Side-chain changes in a nanobody against EutQ

How does a protein grip a surface where acids and bases lie among proline, leucine and aromatic rings? Covering the nonpolar groups is favorable, but each charge that loses its water needs a new partner. That is the problem posed by this patch of strands and loops on our target, the ethanolamine utilization protein EutQ from Pseudomonadota. Every structure and shift in binding here is predicted, not measured.

The target sequence: MRSIRLIKSGSIQSRDRGGAADGTAEISWAISDQDGAVLPCGFGRWHEALCEPKTLTYDEVILVLDGVFGVEASDGTRVEGCPGDVIELCKGATVKYFGTNAKLFFVIN

The starting nanobody: EVQLLESGGGEVQPGGSLRLSCAASGFTVSDSDLSWYRQAPGKQREWVSTIFSSGETYYAESVKGRFTISRDNAKNTLYLQMSSLRAEDTAVYYCAKRVPEKTVTEARQLYHYWGQGTLVTVKP

Computed backbone of the complex, before any changes:
């Protein structure tokens, strides 16, 4: 079982997420899923972007920190969050992420 | 070996139409998730459209209603039918075969196989 630790914001590096249309999307991992972490998590930044569809192999929770961030499901339903809103995504869902000057924090399992 | 070969690009007037083809070898088109991407001069490569092995299709907002992704399983070929073309559609178009990345759980899948691209120019 891991002890406690602090992950400094200065150590969290942004990278292009890829798969974006119209604008850009960036992801930065605070806790990477590559090390067997229980709750991988990180941040995202969307700049007028819509990302290609993805079918989730995990559950995801997204806290919107700034701007407008949303998710469009395969049945055409669409939710948009403002700062403070939480978006829940379930394993097996096929979704497109989109955002306007958005910042978000995500956790997966 | 996996190969993808785009064709069908060219010059077209605004409002015109083109059909892009992506001939696949080394894998079966109907068993794969396939995408079109495009890259305009000085810009990042951007997603255009995806067809899943299930046949479900998805489009970027800027092309929805104007572009149609499809496949011909007998010819093992992916298509992009483009209509109502605009100057902003000018780009090199690439097809791509998705390969799931074993350790990355954020939204991008790793594409191991890309075509060489075909240029589409929409005249001003």
């Amino acid at each position: 079982m891991r002890s406690i630790r602090l992950i400094k914001s200065g150590s969290i590096q942004s990278r292009d997420r890829g798969g974006a249309a119209d604008g850009t999307a960036e992801i930065s991992w605070a806790i990477s899923d590559q090390d067997g972490a229980v709750l991988p998590c990180g941040f995202g930044r969307w700049h007028e972007a819509l990302c290609e569809p993805k079918t989730l192999t995990y559950d995801e929770v997204i806290l919107v920190l700034d701007g407008v961030f949303g998710v469009e499901a395969s049945d055409g339903t669409r939710v948009e969050g403002c700062p403070g809103d939480v978006i829940e995504l379930c394993k097996g869902a096929t979704v497109k992420y989109f955002g306007t000057n958005a910042k978000l924090f995500f956790v997966i399992n | 070996e996996v190969q993808l070969l785009e064709s069908g690009g060219g010059e077209v007037q605004p409002g015109g139409s083109l059909r892009l083809s992506c001939a696949a070898s080394g894998f079966t088109v109907s068993d794969s998730d396939l995408s079109w991407y495009r890259q305009a001069p000085g810009k990042q490569r951007e997603w255009v459209s995806t067809i899943f092995s299930s046949g479900e299709t998805y489009y970027a907002e800027s092309v929805k209603g104007r572009f149609t992704i499809s496949r011909d399983n007998a010819k093992n070929t992916l298509y992009l039918q483009m209509s109502s073309l605009r100057a902003e559609d000018t780009a090199v178009y690439y097809c791509a075969k998705r390969v799931p990345e074993k350790t990355v759980t954020e939204a991008r899948q790793l594409y191991h196989y890309w075509g060489q691209g075909t240029l589409v120019t929409v005249k001003p």

Numbering runs sequentially along each chain, not by an antibody scheme. Each step changes the best binder so far, the parent sequence, and is compared with it.

1. Binder Arg98, in CDR3, forms a salt bridge with target Glu52 and a hydrogen bond to the backbone of target Pro53. Is binding better after R98E, or not? Not. It is predicted to be far worse. No reliable complex emerges, plausibly because one carboxylate now faces another.

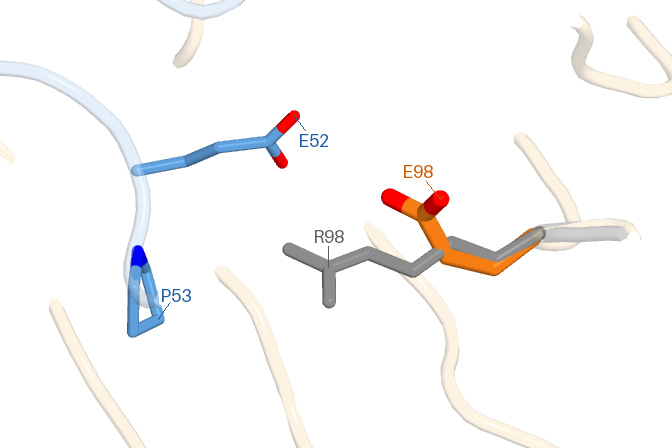
R98E is overlaid on the parent's pose, with the old side chain gray, the new one orange, and target Glu52 and Pro53 blue. The close-ups each come from a single predicted structure, whose polar contacts are dashed; some don't hold up in repeat predictions, and the text doesn't count them.

2. Does binding survive R98I intact, with a hydrocarbon replacing that same salt-bridging arginine? Yes, it is predicted to stay about level. Ile98 makes no lasting contact, and binder His112 takes over from Tyr111 in hydrogen bonding to target Glu52. The bridge seems dispensable if that acid has other partners, but the parent sequence keeps Arg98.

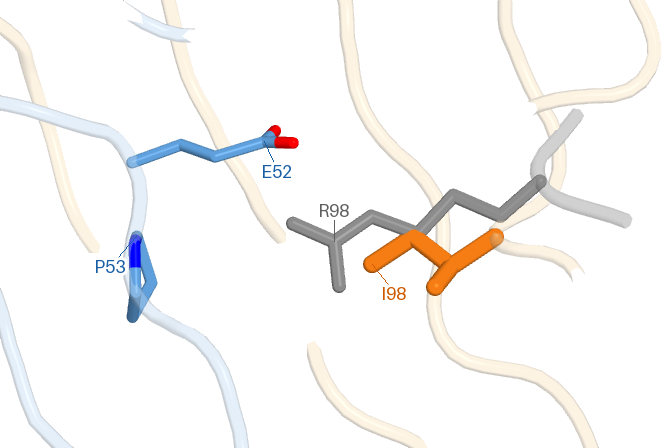
R98I is shown beside target Glu52 and Pro53.

3. Next door, binder Val99 has no persistent contact with EutQ. Is the interaction likely to be reinforced by V99I? No, likely left as is. Isoleucine finds no partner either, so its extra carbon presumably adds little, and valine stays.

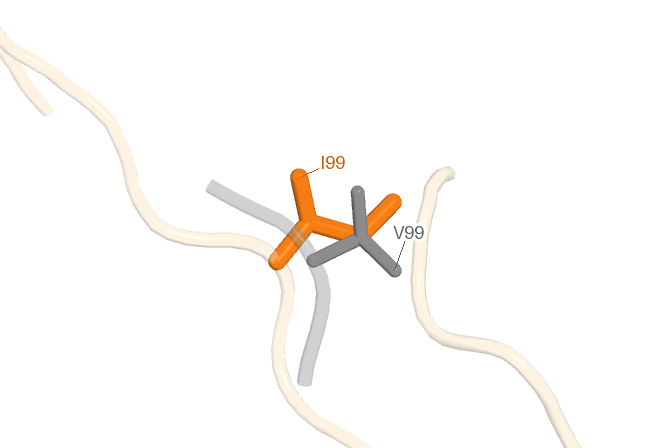
V99I is shown with no target residue close enough to draw.

4. Binder Tyr58, in CDR2, rests against target Pro53, Ser74, Thr94 and Lys96. Is Y58R a neutral change as far as binding goes? No, it is predicted to be highly detrimental. The binder has no dependable placement; losing the ring and bringing a positive charge near that lysine could both contribute.

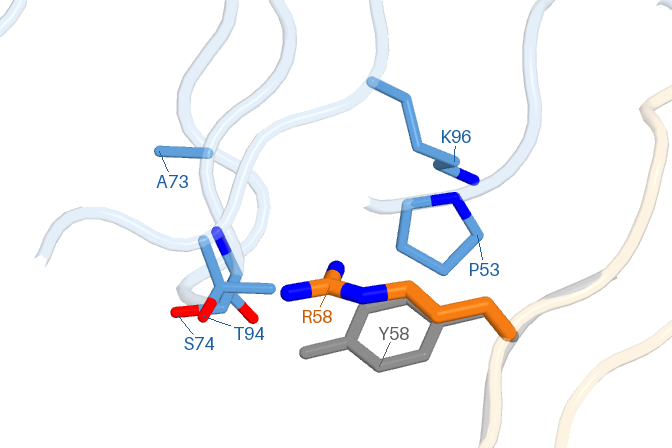
Y58R is overlaid on the parent's pose near target Pro53, Ser74, Thr94 and Lys96.

5. Now Y58M replaces that ring with a flexible chain, while T105L alters a CDR3 threonine lying against target Asp33. Is binding better after the pair, or not? Not. It is computed to be far worse, with no trustworthy structure. Methionine may cover the proline poorly, or leucine may suit the acid badly; we cannot separate them.

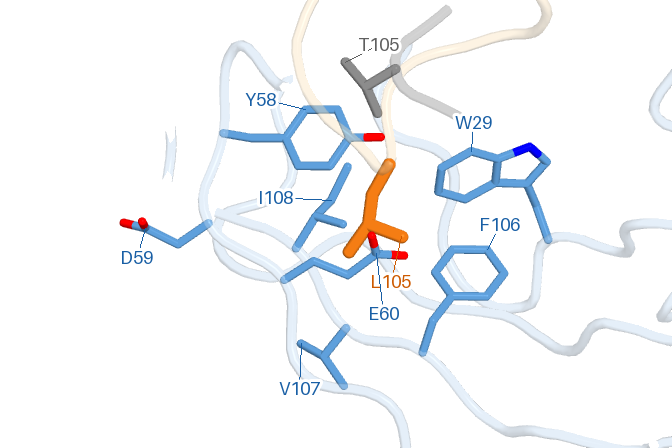
T105L is overlaid on the parent's pose near target Trp29, Tyr58, Glu60 and Phe106.

6. Binder Thr50, in CDR2, also leans on target Pro53. Does binding survive T50K intact? No, it weakens sharply in the prediction. No convincing arrangement is found, perhaps because a long, charged lysine cannot fit where a compact threonine sat.

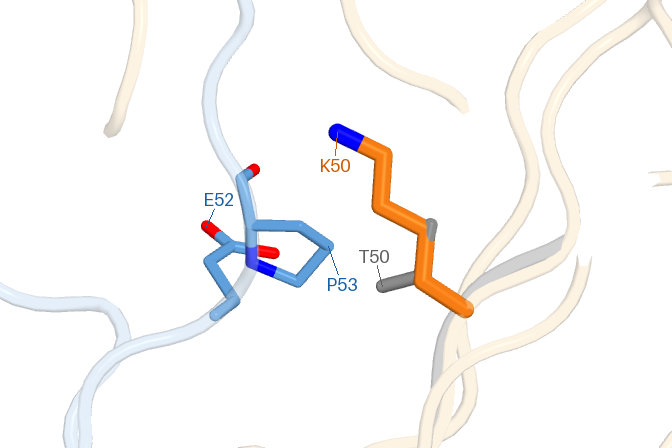
T50K is overlaid on the parent's pose near target Glu52 and Pro53.

7. Return to binder Tyr58, against target Pro53 and Lys96. Is the interaction likely to be reinforced by Y58D, which offers the lysine an acid? No, likely much undermined. With no settled complex to inspect, we can only infer that an opposite charge does not make up for the ring.

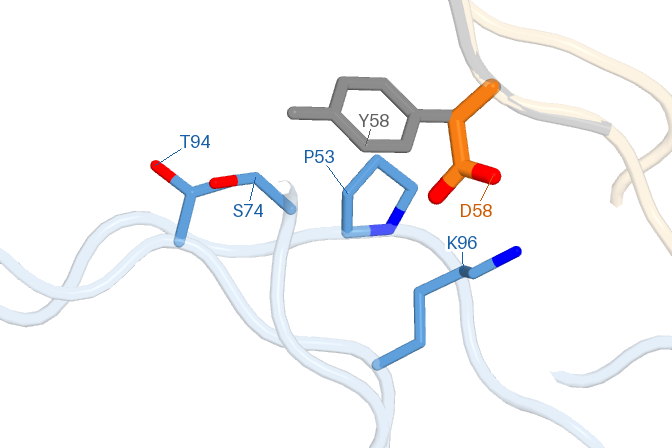
Y58D is overlaid on the parent's pose near target Pro53, Ser74, Thr94 and Lys96.

8. Binder Tyr59 in CDR2 only grazes target Leu50 and Lys96, and binder Arg108 in CDR3 brushes target Asp16, Arg17 and Gly18. Are Y59I and R108Q together neutral for binding? No, they are predicted to be severely detrimental. The binder cannot be placed reliably, and such faint contacts do not explain why.

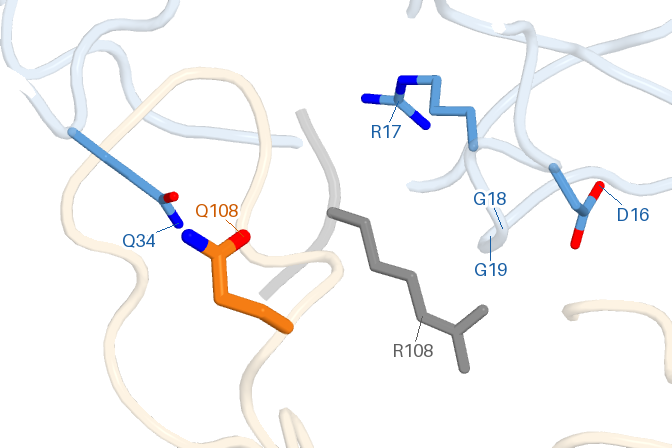
R108Q is overlaid on the parent's pose near target Asp16, Arg17 and Gly18.

9. Y58I swaps the binder's ring on target Pro53 for a branched hydrocarbon. Is binding better afterward, or not? Not. It is expected to be far worse. The complex is again uncertain, suggesting that this spot needs a flat shape more than mere hydrophobicity.

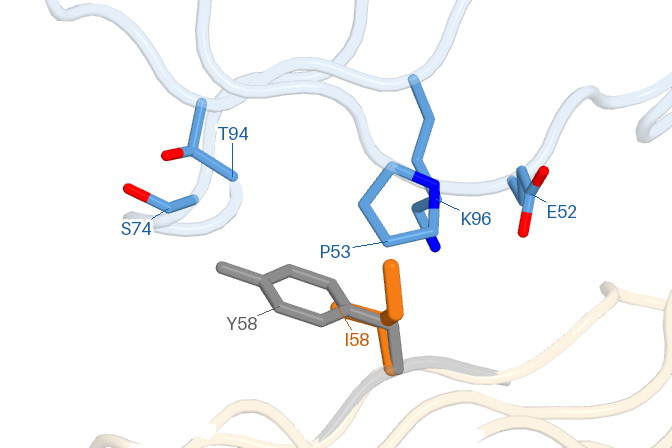
Y58I is overlaid on the parent's pose near target Pro53, Ser74, Thr94 and Lys96.

10. Y58G removes that side chain altogether, while T105N puts an amide where threonine meets target Asp33. Does binding survive both intact? No, it is predicted to weaken. No dependable contacts can be read; the missing ring is a reasonable suspect, though the asparagine's share is unknown.

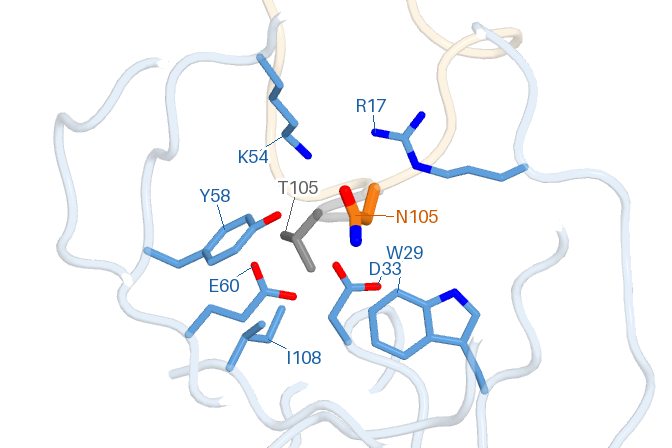
T105N is overlaid on the parent's pose near target Trp29, Asp33, Lys54 and Glu60.

11. Is the interaction likely to be reinforced by R98D, which replaces the binder's arginine at target Glu52 with a short acid? No, likely badly undermined, and no clear binding mode remains. Since isoleucine is tolerated here, repulsion explains this better than loss of the salt bridge.

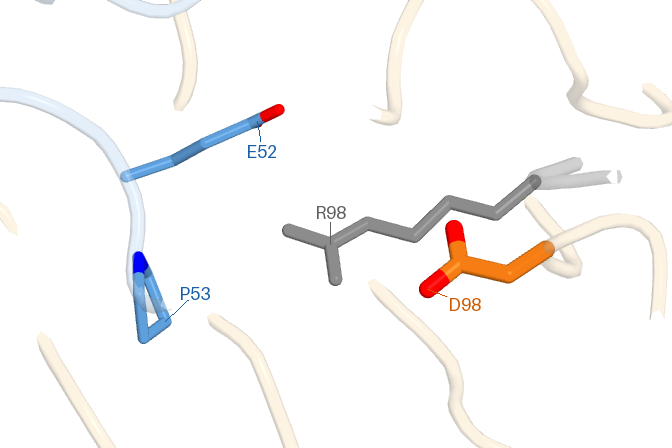
R98D is shown beside target Glu52 and Pro53.

12. Binder Glu106, in CDR3, scarcely reaches target Trp29. Is E106R a neutral change for binding? No, it is predicted to be beneficial, and it enters the parent sequence. Arg106 lies against target Tyr58 and hydrogen bonds through its backbone to target Asp33. Binder Glu101 gains a salt bridge to target Lys54 and a hydrogen bond to target Thr57, while binder Tyr111 lets go of target Glu52. Reversing the charge near an aspartate may let the loop settle differently.

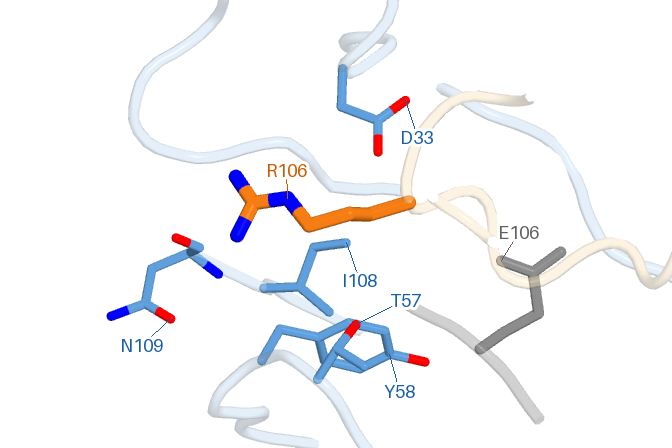
E106R is shown near target Asp33, Thr57 and Tyr58, with the old binder overlaid on the new pose.

13. In this parent sequence, binder Tyr58 rests mainly on target Pro53. Is binding better after Y58H, or not? Not. It is computed to be far worse. No credible complex forms; the smaller, more polar ring may be insufficient in these surroundings.

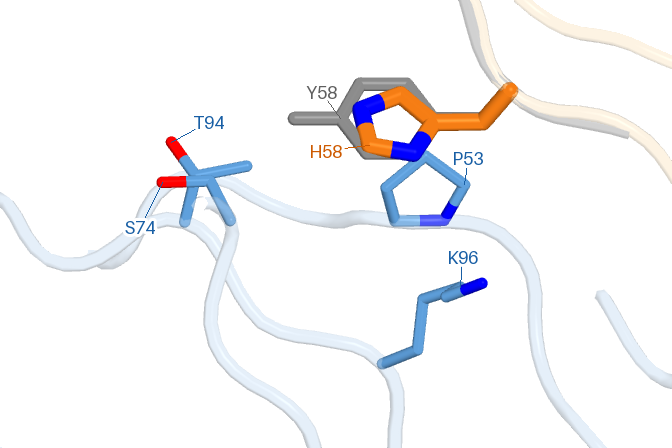
Y58H is overlaid on the parent's pose near target Pro53, Ser74, Thr94 and Lys96.

14. Binder Arg98 still holds target Glu52 and the Pro53 backbone, and now also lies along target Lys54. Does binding survive R98F intact? No, it is predicted to weaken greatly, leaving the geometry unresolved. A broad, rigid ring may crowd this polar spot as isoleucine does not, though isoleucine was tried in an earlier parent sequence.

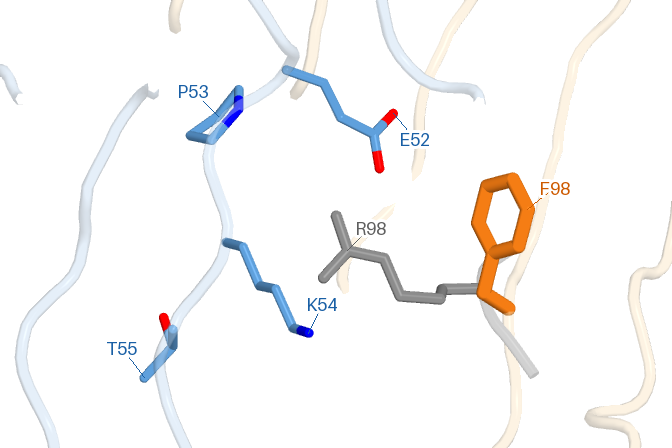
R98F is overlaid on the parent's pose near target Glu52, Pro53 and Lys54.

15. Y58F takes the hydroxyl off the binder's ring at target Pro53, and E101R reverses the charge paired with target Lys54 and Thr57. Is the interaction likely to be reinforced? No, likely heavily undermined. No firm placement survives. Turning a salt bridge into a repulsion is a plausible cause, but this step does not isolate it.

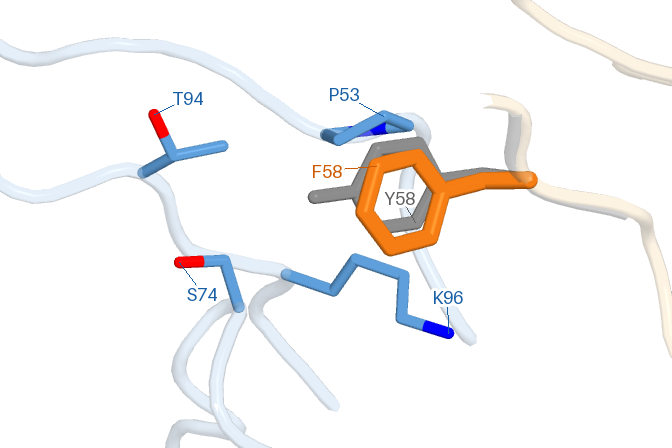
Y58F is overlaid on the parent's pose near target Pro53, Ser74, Thr94 and Lys96.

16. Binder Phe52, in CDR2, covers target Pro53 and Thr94. Binder Arg108 now sits among target Ile27, Trp29, Tyr97 and Phe106, paired with target Glu60 but close to target Arg17. Are F52L and R108H together neutral for binding? No, they are predicted to be beneficial, and both are carried forward. Leu52 only skims the old partners. His108 keeps the aromatic contacts and hydrogen bonds to target Arg17 and Glu60, while binder Arg106 gains a salt bridge to target Asp33. Relief of repulsion between arginines may help, but neither change can claim the credit alone.

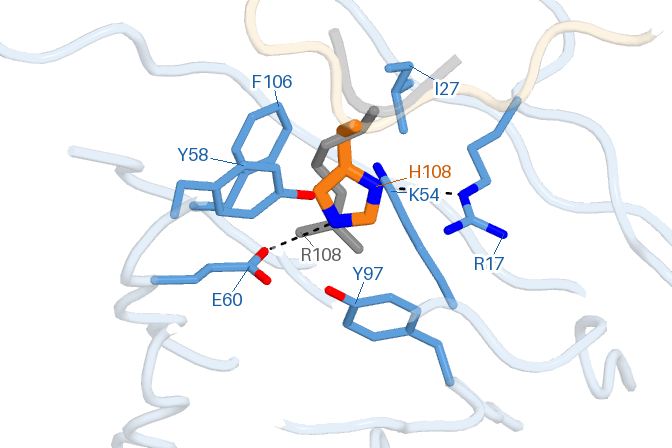
R108H is shown among target Arg17, Ile27, Glu60, Tyr97 and Phe106.

17. Binder Tyr58 now touches target Pro53 and Lys96. Is binding better after Y58F alone, or not? Not better; it is predicted to be about unchanged, so tyrosine stays. Phe58 meets both residues and target Ser74, suggesting that the hydroxyl matters little here.

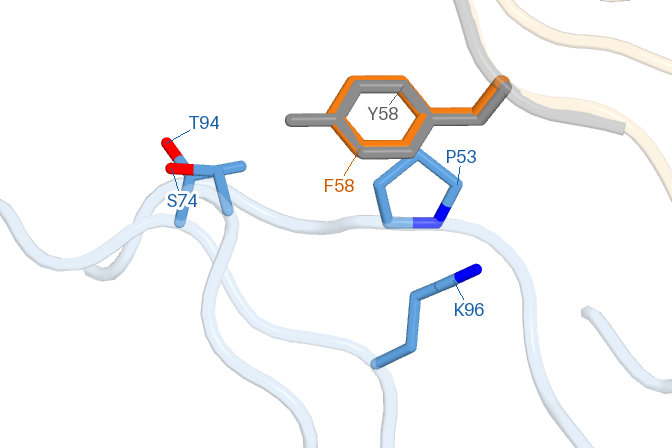
Y58F is shown beside target Pro53, Ser74, Thr94 and Lys96.

18. Binder Thr105 contacts target Asp33, and binder His108 links target Arg17 and Glu60 in the aromatic pocket. Does binding survive T105H and H108Y intact? Yes, intact by prediction, but no better, so the parent sequence stands. His105 meets target Gln34. Tyr108 still bonds to target Glu60 and adds packing against target Ile27, Tyr58 and Ile108, but lacks the side-chain bond to target Arg17. Gains and losses may cancel.

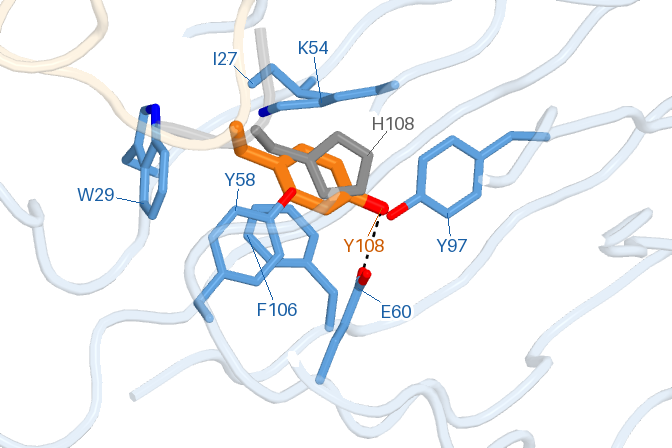
H108Y is shown among target Ile27, Trp29, Glu60, Tyr97 and Phe106.

19. Binder Tyr58 still lies against target Pro53 and Lys96. Is the interaction likely to be reinforced by Y58H in this parent sequence? Yes, likely reinforced, and the change is kept. His58 retains both contacts and adds a hydrogen bond to the lysine, while binder Leu52 settles onto the proline. The same change fares far worse in step 13, before F52L and R108H, so its value appears to depend on one or both. Perhaps leucine lets histidine approach differently.

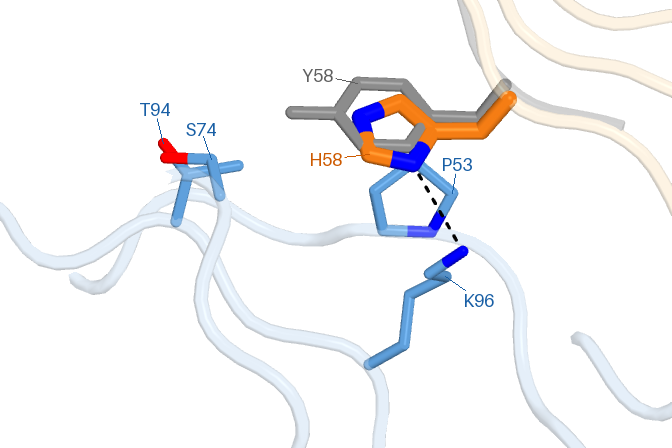
Y58H is shown beside target Pro53, Ser74, Thr94 and Lys96.

The best design of the series carries F52L, Y58H, E106R and R108H. It is predicted to bind far better than the start, although its modelled interface is only moderately certain.

Its sequence: EVQLLESGGGEVQPGGSLRLSCAASGFTVSDSDLSWYRQAPGKQREWVSTILSSGETHYAESVKGRFTISRDNAKNTLYLQMSSLRAEDTAVYYCAKRVPEKTVTRAHQLYHYWGQGTLVTVKP

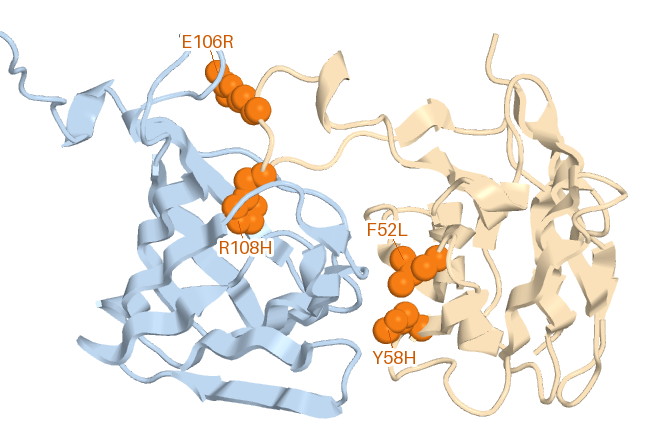
The whole final complex is shown with the target pale blue, the binder pale orange, and side chains that differ from the start as orange spheres.

What, then, does EutQ want from a binder? The predictions favor close cover of target Pro53, supplied by the binder's framework Trp47, a compact Thr50, Leu52 and a flat ring at position 58. Histidine does best there, but only alongside Leu52 and His108. Target Glu52 takes hydrogen bond donors or positive charge, from binder Tyr37, Arg98 and His112.

In CDR3, the predictions favor an acid at 101 facing target Lys54, and a ring at 108 that fits among the target's aromatics while hydrogen bonding to its Glu60. Binder Gln109 and Leu110 hold the target backbone around Arg17. Arginine is favored over glutamate at 106, although its own contacts do not persist in the final model.

They disfavor an acid or phenylalanine at binder position 98, lysine at 50, a nonaromatic residue at 58 and, less certainly, arginine at 101. Judge each side chain in the company it will actually keep.